# Substitutions in a 63-Residue Minibinder Against RadC from Macrococcus bovicus

The target was the DNA repair protein RadC from Macrococcus bovicus, possibly a single domain of it. The structures and the changes in binding described here were all computed with a structure prediction model; none was measured in the lab.

Target sequence: MKMKQNNLWKLLSKSGQEVTKHLSIHEILDLHFINSHKKLTPNDKKKLLTIAEDFIAYNRTDEIDRIKSPTDVSDLMMPELRGKSQEELHMLCLNTKNQVIHREMVFKGSLNASIVHPREIFRITLRYATVNIIIVHNHPSGDPTPSQEDIEATNRLINCRTLFGIEVLDHVVIGNGDYVSIREKGRWKCL

Starting design: MTREEALADAIAFSKEFADELRALPPEERDEVDDKMLAVADRAYEKLLQGRPTTYEETMEMMQ

Computed backbone of the complex, before any changes:
Amino acid sequence: MKMKQNNLWKLLSKSGQEVTKHLSIHEILDLHFINSHKKLTPNDKKKLLTIAEDFIAYNRTDEIDRIKSPTDVSDLMMPELRGKSQEELHMLCLNTKNQVIHREMVFKGSLNASIVHPREIFRITLRYATVNIIIVHNHPSGDPTPSQEDIEATNRLINCRTLFGIEVLDHVVIGNGDYVSIREKGRWKCL
Amino acid sequence: MTREEALADAIAFSKEFADELRALPPEERDEVDDKMLAVADRAYEKLLQGRPTTYEETMEMMQ
Repeated sequence: MKMKQNNLWKLLSKSGQEVTKHLSIHEILDLHFINSHKKLTPNDKKKLLTIAEDFIAYNRTDEIDRIKSPTDVSDLMMPELRGKSQEELHMLCLNTKNQVIHREMVFKGSLNASIVHPREIFRITLRYATVNIIIVHNHPSGDPTPSQEDIEATNRLINCRTLFGIEVLDHVVIGNGDYVSIREKGRWKCL
Repeated sequence: MTREEALADAIAFSKEFADELRALPPEERDEVDDKMLAVADRAYEKLLQGRPTTYEETMEMMQ
């Protein structure tokens, strides 16, 4: 696969340019490379570390799935979550174009309303340019039918919208090859 | 769940969230927590009037 040309190397000293001009942006921003390469001046390293921190904070949008339906959520998350021995609750952080810009497991273990911590949810969304979220969790049994506890936890997360204006677009339960969208099942709390 | 029940739930949630933040020991609370508390208190007042907080209002308060 041919790596895209970049202009990052042009910001560096002449010696820094010599060693970076043919490298991809990912190779230039590799922390081992930045910290160890002798031809990078201290100023080169400072610039690259600052840029690497920003780059890590944002995923490239051309590599991130856009969510149009619960099927897209399932396609993204089923390979990772099916067959797991414990329940895991994951949050997808979405931008205004419904592109997934961040994914994080926010809890591992049996889901109930008391473990949903809006403070931690909101702090994650602030770290990224998050406008909407989607919640995804799995049932180790393989049966994606939402429990009453799942519905109650969903309702508590939806309150983040009323509190902070960040929309929860859906809660998708992953089974063993199938899924249930709580929103499509008509169990969705509305204000 | 009826609309009245959903609104009552949101009101209770907003108060609970604000109370949890107020209860944090000062050494465990940072500037982000203080701003979230201000957002939560405003959201509670707006919900009593039947109005939700918008994303824009939240981001403005979090600056």

The starting design was a three-helix minibinder. In its first helix, Phe13 and Phe17 lay against a largely nonpolar patch of the target that included Pro118 and Leu163, while Asp9 paired with target Lys189 and Glu16 with target Arg156. Asp30 and Asp33, at the start of the second helix, faced target Arg119 and Arg123. In the third helix, Tyr55, Thr58, Met59 and Met62 covered a surface running from target Phe122 and Leu126 to Thr130 and Ile166.

Each trial made one or more substitutions in the best design so far, which was replaced only when a variant was predicted to bind better.

1. Trial 1 placed methionine at Phe13 and leucine at Glu20, both in helix 1. With the best design so far as the baseline, the pair was predicted to lower affinity for the target, and it was not kept. Phe13 had touched target Pro118, Arg156, Asn159 and Leu163; Met13 kept only Asn159. Residue 20 made only slight contact before and after. Asp9 also lost its links to Asn159 and Lys189. The loss of a broad aromatic ring may have contributed.

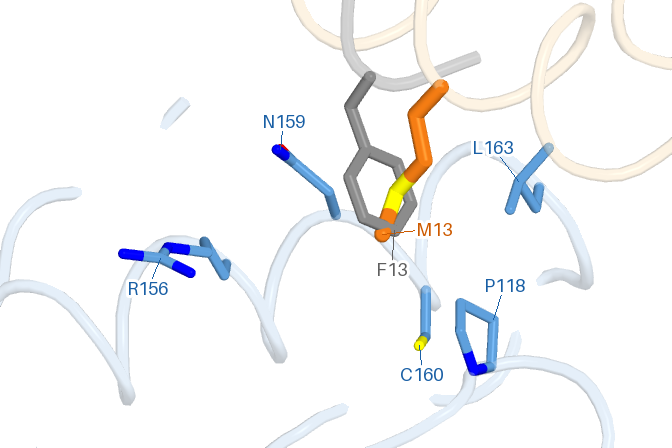
Methionine (orange) in place of Phe13 (gray), with target residues Pro118, Arg156, Asn159, Cys160 and Leu163 in blue. Here and below, any dashes link polar atoms that lie close in one sampled model; some don't hold up in repeat predictions, and the text doesn't count them.

2. Trial 2 combined tryptophan in place of Glu16 (helix 1) with valine in place of Thr58 (helix 3). By prediction, the pair probably made no difference to binding, and the best design so far stood. Trp16 gave up the salt bridge with target Arg156 but lay against Arg156 and Pro118. Val58 lost a hydrogen bond to the backbone of target Phe164 yet kept its contacts with Phe122 and Phe164. The retained nonpolar contact may have offset the lost polar ones.

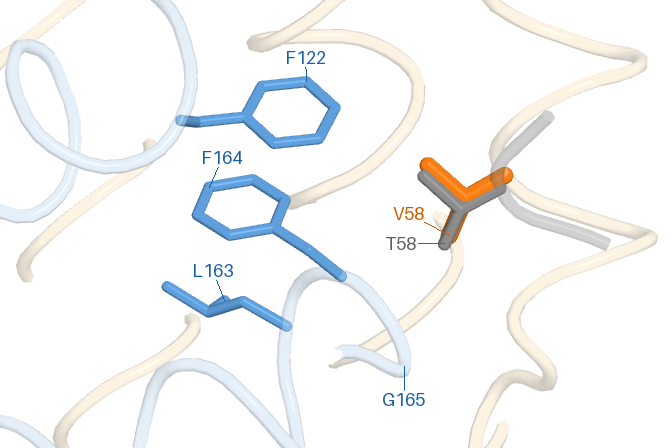
Valine in place of Thr58, with target residues Phe122, Leu163, Phe164 and Gly165.

3. Trial 3 put alanine in place of Leu7 and leucine in place of Phe13, both in helix 1. Predicted scoring against the target placed the variant below the best design so far, which was retained. Ala7 lost the contact with target Leu191. Leu13 touched Asn159 and Cys160 but no longer Pro118, Arg156 or Leu163, and Met59 came away from Phe122 and Leu126. Both new side chains were smaller, which probably left the surface less well covered.

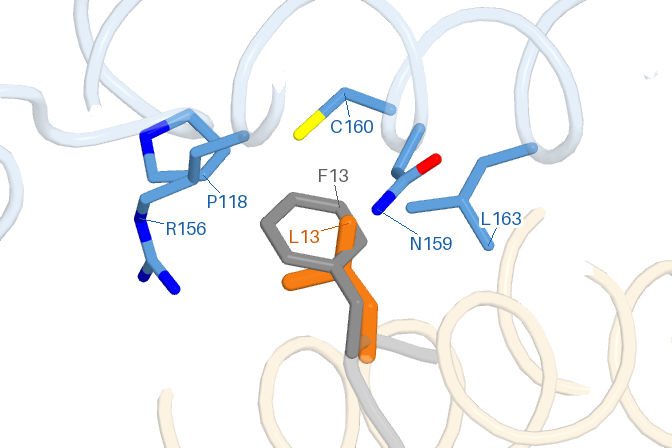
Leucine in place of Phe13, with target residues Pro118, Arg156, Asn159, Cys160 and Leu163.

4. Trial 4 tested aspartate in place of Glu16 and tyrosine in place of Thr54, the latter in the loop before helix 3. The model suggested that the pair did not affect recognition of the target, and neither was carried forward. The shorter Asp16 lost the salt bridge with target Arg156, and Tyr54, like Thr54, only grazed Phe164 and Gly165. That salt bridge therefore seemed to matter little to the prediction.

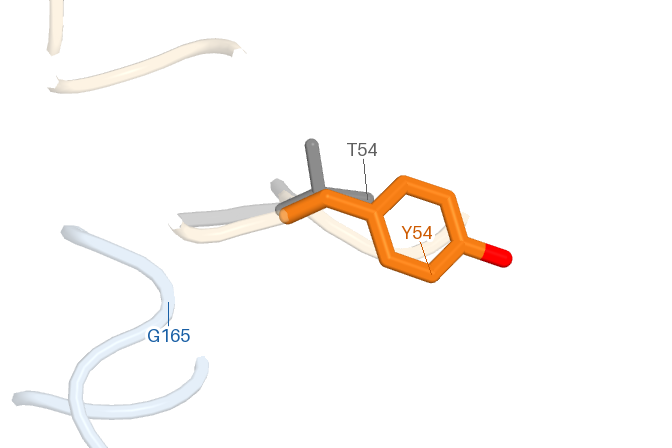
Tyrosine in place of Thr54, with target residue Gly165.

5. Trial 5 made four substitutions: phenylalanine in place of Met1, methionine in place of Arg3, leucine in place of Phe17 and asparagine in place of Asp33. With the best design so far as the baseline, the set was predicted to lower affinity for the target, and it was dropped. Phe17 had covered target Pro118, Arg119, Leu163 and Phe164, and Asp33 had formed salt bridges with Arg119 and Arg123. The variant's placement was too uncertain to read new contacts, but asparagine has no charge to pair with those arginines, a possible factor.

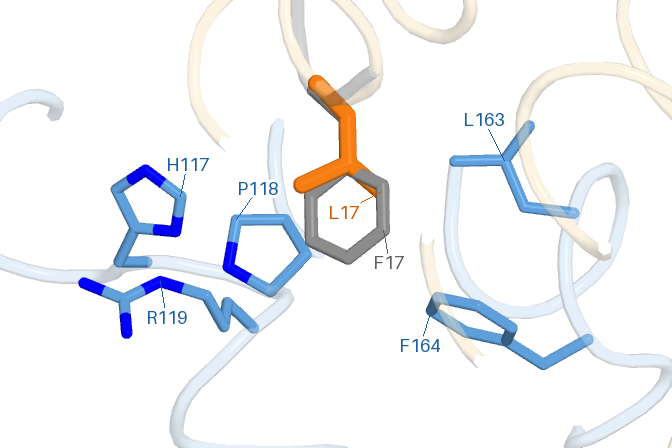
Leucine in place of Phe17, with target residues His117, Pro118, Arg119, Leu163 and Phe164.

6. Trial 6 introduced leucine in place of Val39 and methionine in place of Leu47, both in helix 2. The two together probably made no difference to binding, according to the prediction, and the best design so far was unchanged. Leu39 kept the contact with target Phe164, and Met47 gained one with Thr162. Met59, however, lost Phe122 and Leu126. These gains and losses may have balanced.

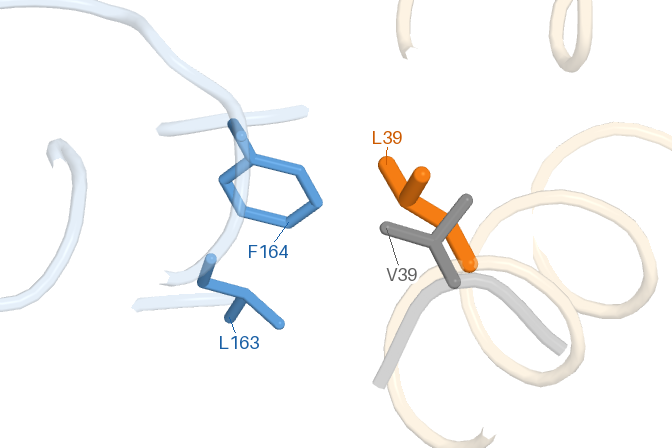
Leucine in place of Val39, with target residues Leu163 and Phe164.

7. Trial 7 placed arginine at Val32 and aspartate at Ala40, both in helix 2. Predicted scoring against the target placed the variant far below the best design so far, which was kept. Val32 had rested against target Arg123, and Ala40 had lain close to Leu163 with little contact. No reliable position was predicted for the variant. Arg32 would have brought a positive charge toward a positively charged part of the target, which may have contributed.

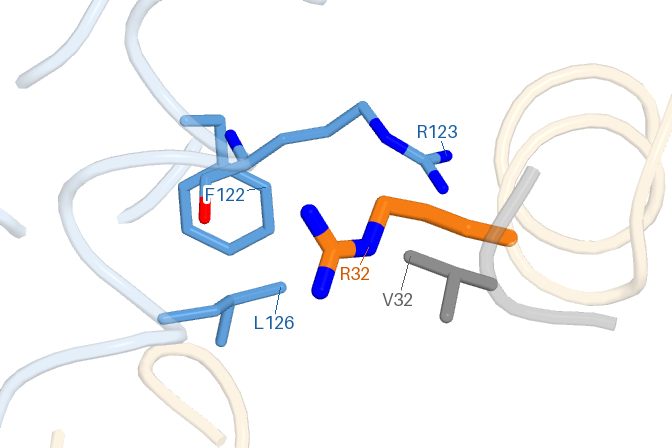
Arginine in place of Val32, with the variant laid onto the earlier design's pose and target residues Phe122, Arg123 and Leu126.

8. Trial 8 made four substitutions: aspartate in place of Ser14, phenylalanine in place of Glu20, tryptophan in place of Met36 and alanine in place of Val39. The model suggested that the set hindered recognition of the target, and it was discarded. Asp14 gained a hydrogen bond to the backbone of target Leu163, and Phe20 reached Arg119. Trp36 exchanged Phe122 for Leu126 and Phe164, while Ala39 lost Phe164. The binder also settled in a different pose, so the result could not be assigned to any one change.

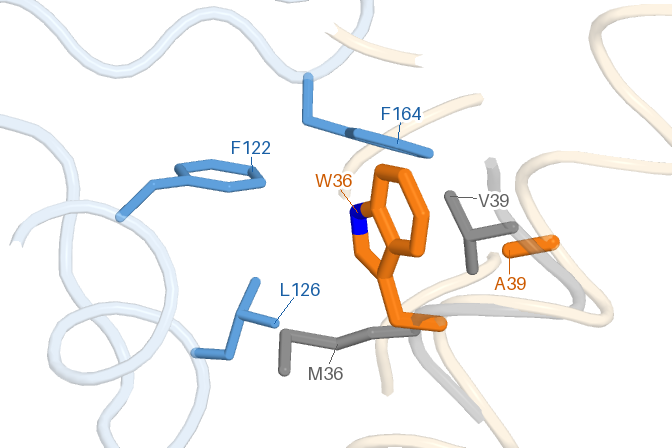
Tryptophan in place of Met36 and alanine in place of Val39, with the old binder laid onto the new pose and target residues Phe122, Leu126 and Phe164.

9. Trial 9 combined tryptophan in place of Leu7, glutamate in place of Asp9 and asparagine in place of Ser14, all in helix 1, with valine in place of Thr58. With the best design so far as the baseline, the set was predicted to raise affinity for the target, and all four were carried forward. Glu9 kept the salt bridge with target Lys189 but not the hydrogen bond to Asn159. Asn14 gained a hydrogen bond to Thr162, Trp7 only skimmed Leu191, and Val58 again held Phe122 and Phe164. The new polar contact at Asn14 may have helped, though the effects were not separated.

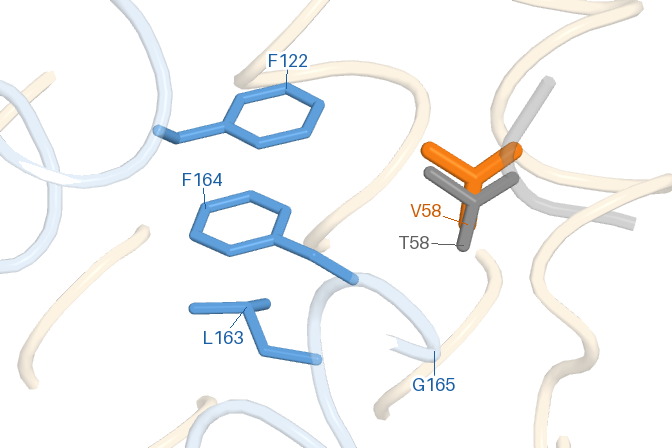
Valine in place of Thr58, with target residues Phe122, Leu163, Phe164 and Gly165.

10. Trial 10 put leucine in place of Pro52, in the loop before helix 3, and glutamine in place of Met59, in helix 3. The pair probably improved binding, by prediction, and both substitutions were retained. Leu52 made a contact with target Arg161 that Pro52 had lacked, and the backbone of Thr53 formed a hydrogen bond to the same residue. Gln59 gave up most of Met59's contact with Phe122 and Leu126. The new loop contacts may have outweighed that loss.

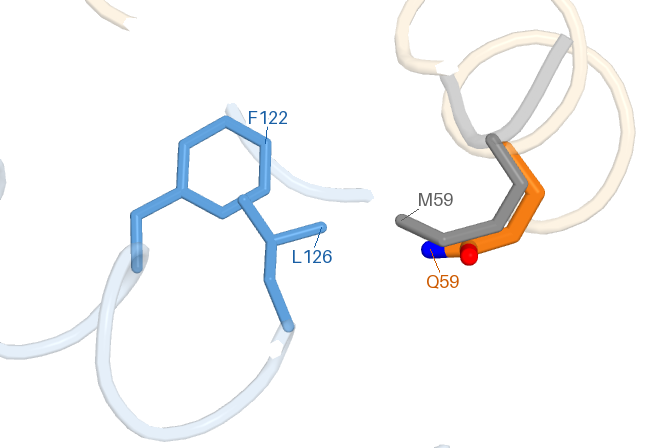
Glutamine in place of Met59, with target residues Phe122 and Leu126.

11. Trial 11 tested phenylalanine in place of Glu9 and valine in place of Phe17, both in helix 1. Predicted scoring against the target placed the pair far below the best design so far, and neither was kept. Glu9 had formed a salt bridge with target Lys189, and Phe17 had covered Pro118, Arg119 and Leu163. The variant's position could not be predicted reliably. Losing a negative charge near a lysine and shrinking an aromatic side chain could both have contributed.

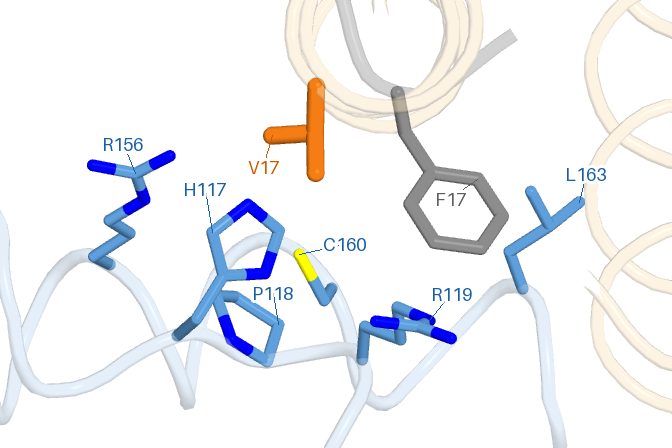
Valine in place of Phe17, with target residues His117, Pro118, Arg119, Arg156, Cys160 and Leu163.

12. Trial 12 made four substitutions: serine in place of Leu24, glutamine in place of Met36, arginine in place of Tyr55 and alanine in place of Val58. The model suggested that the set hindered recognition of the target, so the best design so far remained in place. Arg55 lost Tyr55's hydrogen bond to the backbone of target Thr130, and the smaller Ala58 lost Phe122. Gln36 gained a hydrogen bond to the backbone of Arg119 but left Arg123. The loop contacts with Arg161 also disappeared. Reduced nonpolar cover in helix 3 was one plausible cause.

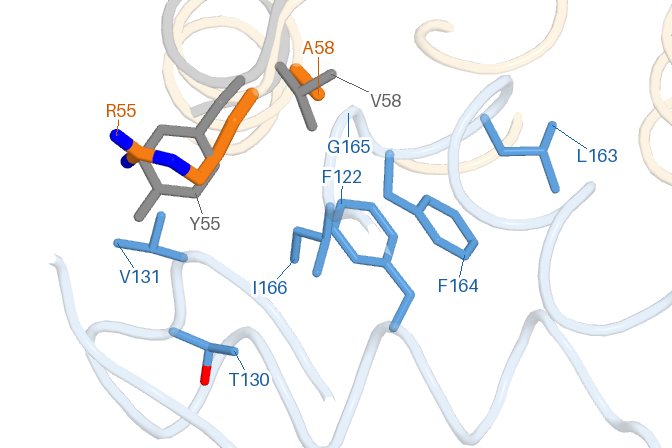
Arginine in place of Tyr55 and alanine in place of Val58, with target residues Phe122, Thr130, Val131, Leu163, Phe164, Gly165 and Ile166.

13. Trial 13 placed asparagine at Tyr55 and phenylalanine at Val58, both in helix 3. With the best design so far as the baseline, the pair was predicted to lower affinity for the target, and it was set aside. Asn55 formed a hydrogen bond to the backbone of target Phe164 but lost Thr130, Val131 and Ile166. Phe58 exchanged Phe122 for Leu126, and the loop again lost Arg161. Asparagine was probably too small to cover what tyrosine had covered.

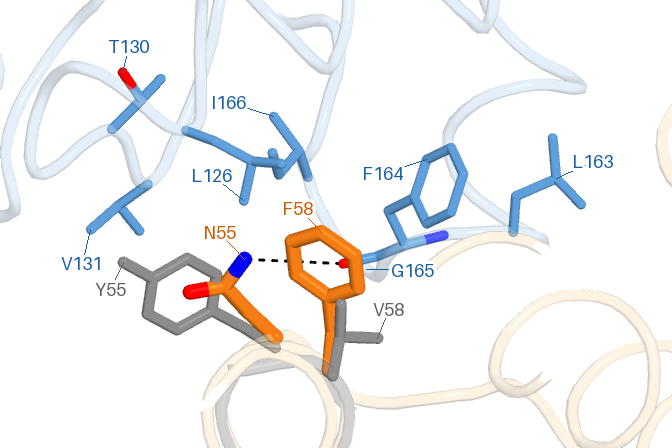
Asparagine in place of Tyr55 and phenylalanine in place of Val58, with target residues Leu126, Thr130, Val131, Leu163, Phe164, Gly165 and Ile166.

14. Trial 14 made four substitutions: tyrosine in place of Phe17, phenylalanine in place of Val32, glutamate in place of Asp33 and leucine in place of Val58. The set probably impaired binding, and by a large margin in the prediction, so it was rejected. Tyr17 lost target Arg119, and Glu33 kept its salt bridge with Arg119 but not the one with Arg123. Asp30 lost Arg123 as well. Phe32 gained Phe122, and Leu58 held the same contacts as Val58. Weaker charge pairing at Arg123 may have been part of the cause.

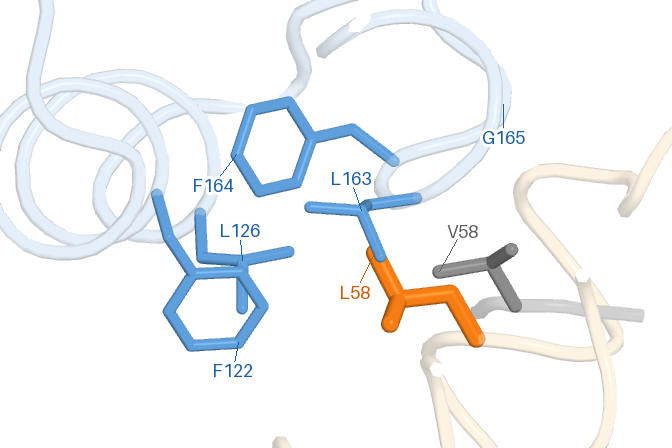
Leucine in place of Val58, with target residues Phe122, Leu126, Leu163, Phe164 and Gly165.

15. Trial 15 put tryptophan in place of Glu16, in helix 1, and proline in place of Ala38, in helix 2. Predicted scoring against the target placed the pair above the best design so far, and both were adopted. Trp16 lay against target Pro118, replacing the salt bridge with Arg156, and Phe17 regained Phe164. Residue 38 touched nothing on the target before or after. Added aromatic contact with Pro118 may have helped, but the contacts did not show what Pro38 contributed.

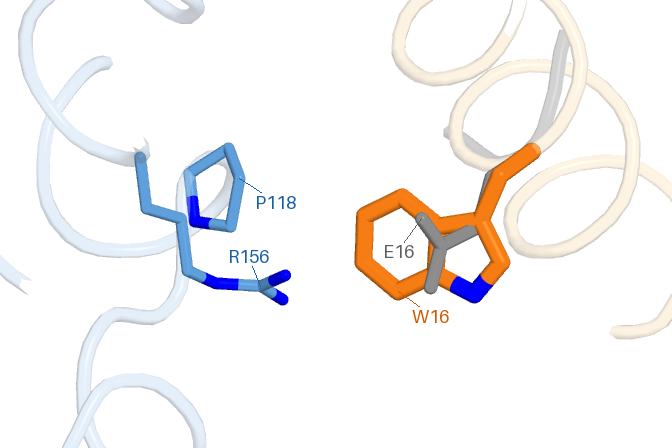
Tryptophan in place of Glu16, with target residues Pro118 and Arg156.

The variant from trial 15 was the overall best, predicted to bind far better than the starting design. It carried Trp7, Glu9, Asn14, Trp16, Pro38, Leu52, Val58 and Gln59.

Best design: MTREEAWAEAIAFNKWFADELRALPPEERDEVDDKMLPVADRAYEKLLQGRLTTYEEVQEMMQ

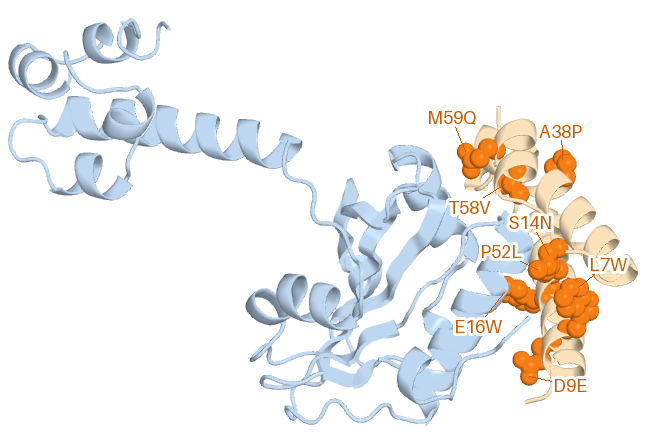
The whole final complex, with the target in pale blue, the binder in pale orange and the side chains that differ from the start as orange spheres.

Overall, the predictions favored a binder that covered the target's nonpolar patch with aromatic side chains and met its basic residues with acidic ones. Phenylalanine was favored at positions 13 and 17: every replacement tried there came in a losing set, though never alone. Tyrosine at 55 fared likewise, with arginine and asparagine both in losing sets. Position 58 suited valine, which touched target Phe122 and Phe164; alanine, phenylalanine and leucine there appeared only in sets that lost.

Aspartate at 33 suited target Arg119 and Arg123, and an acidic residue at 9 suited Lys189. By contrast, the salt bridge from Glu16 to Arg156 seemed dispensable, since tryptophan at 16 appeared in one level pair and one improved pair. Asparagine at 14 and leucine at 52 accompanied gains, through contacts with Thr162 and Arg161, but neither was isolated.

The predictions advised against a positive charge at position 32, near Arg123, against small or polar replacements at 55, and against trimming the phenylalanines of helix 1. Because substitutions were always tested together, these remained tendencies rather than proven rules for single positions.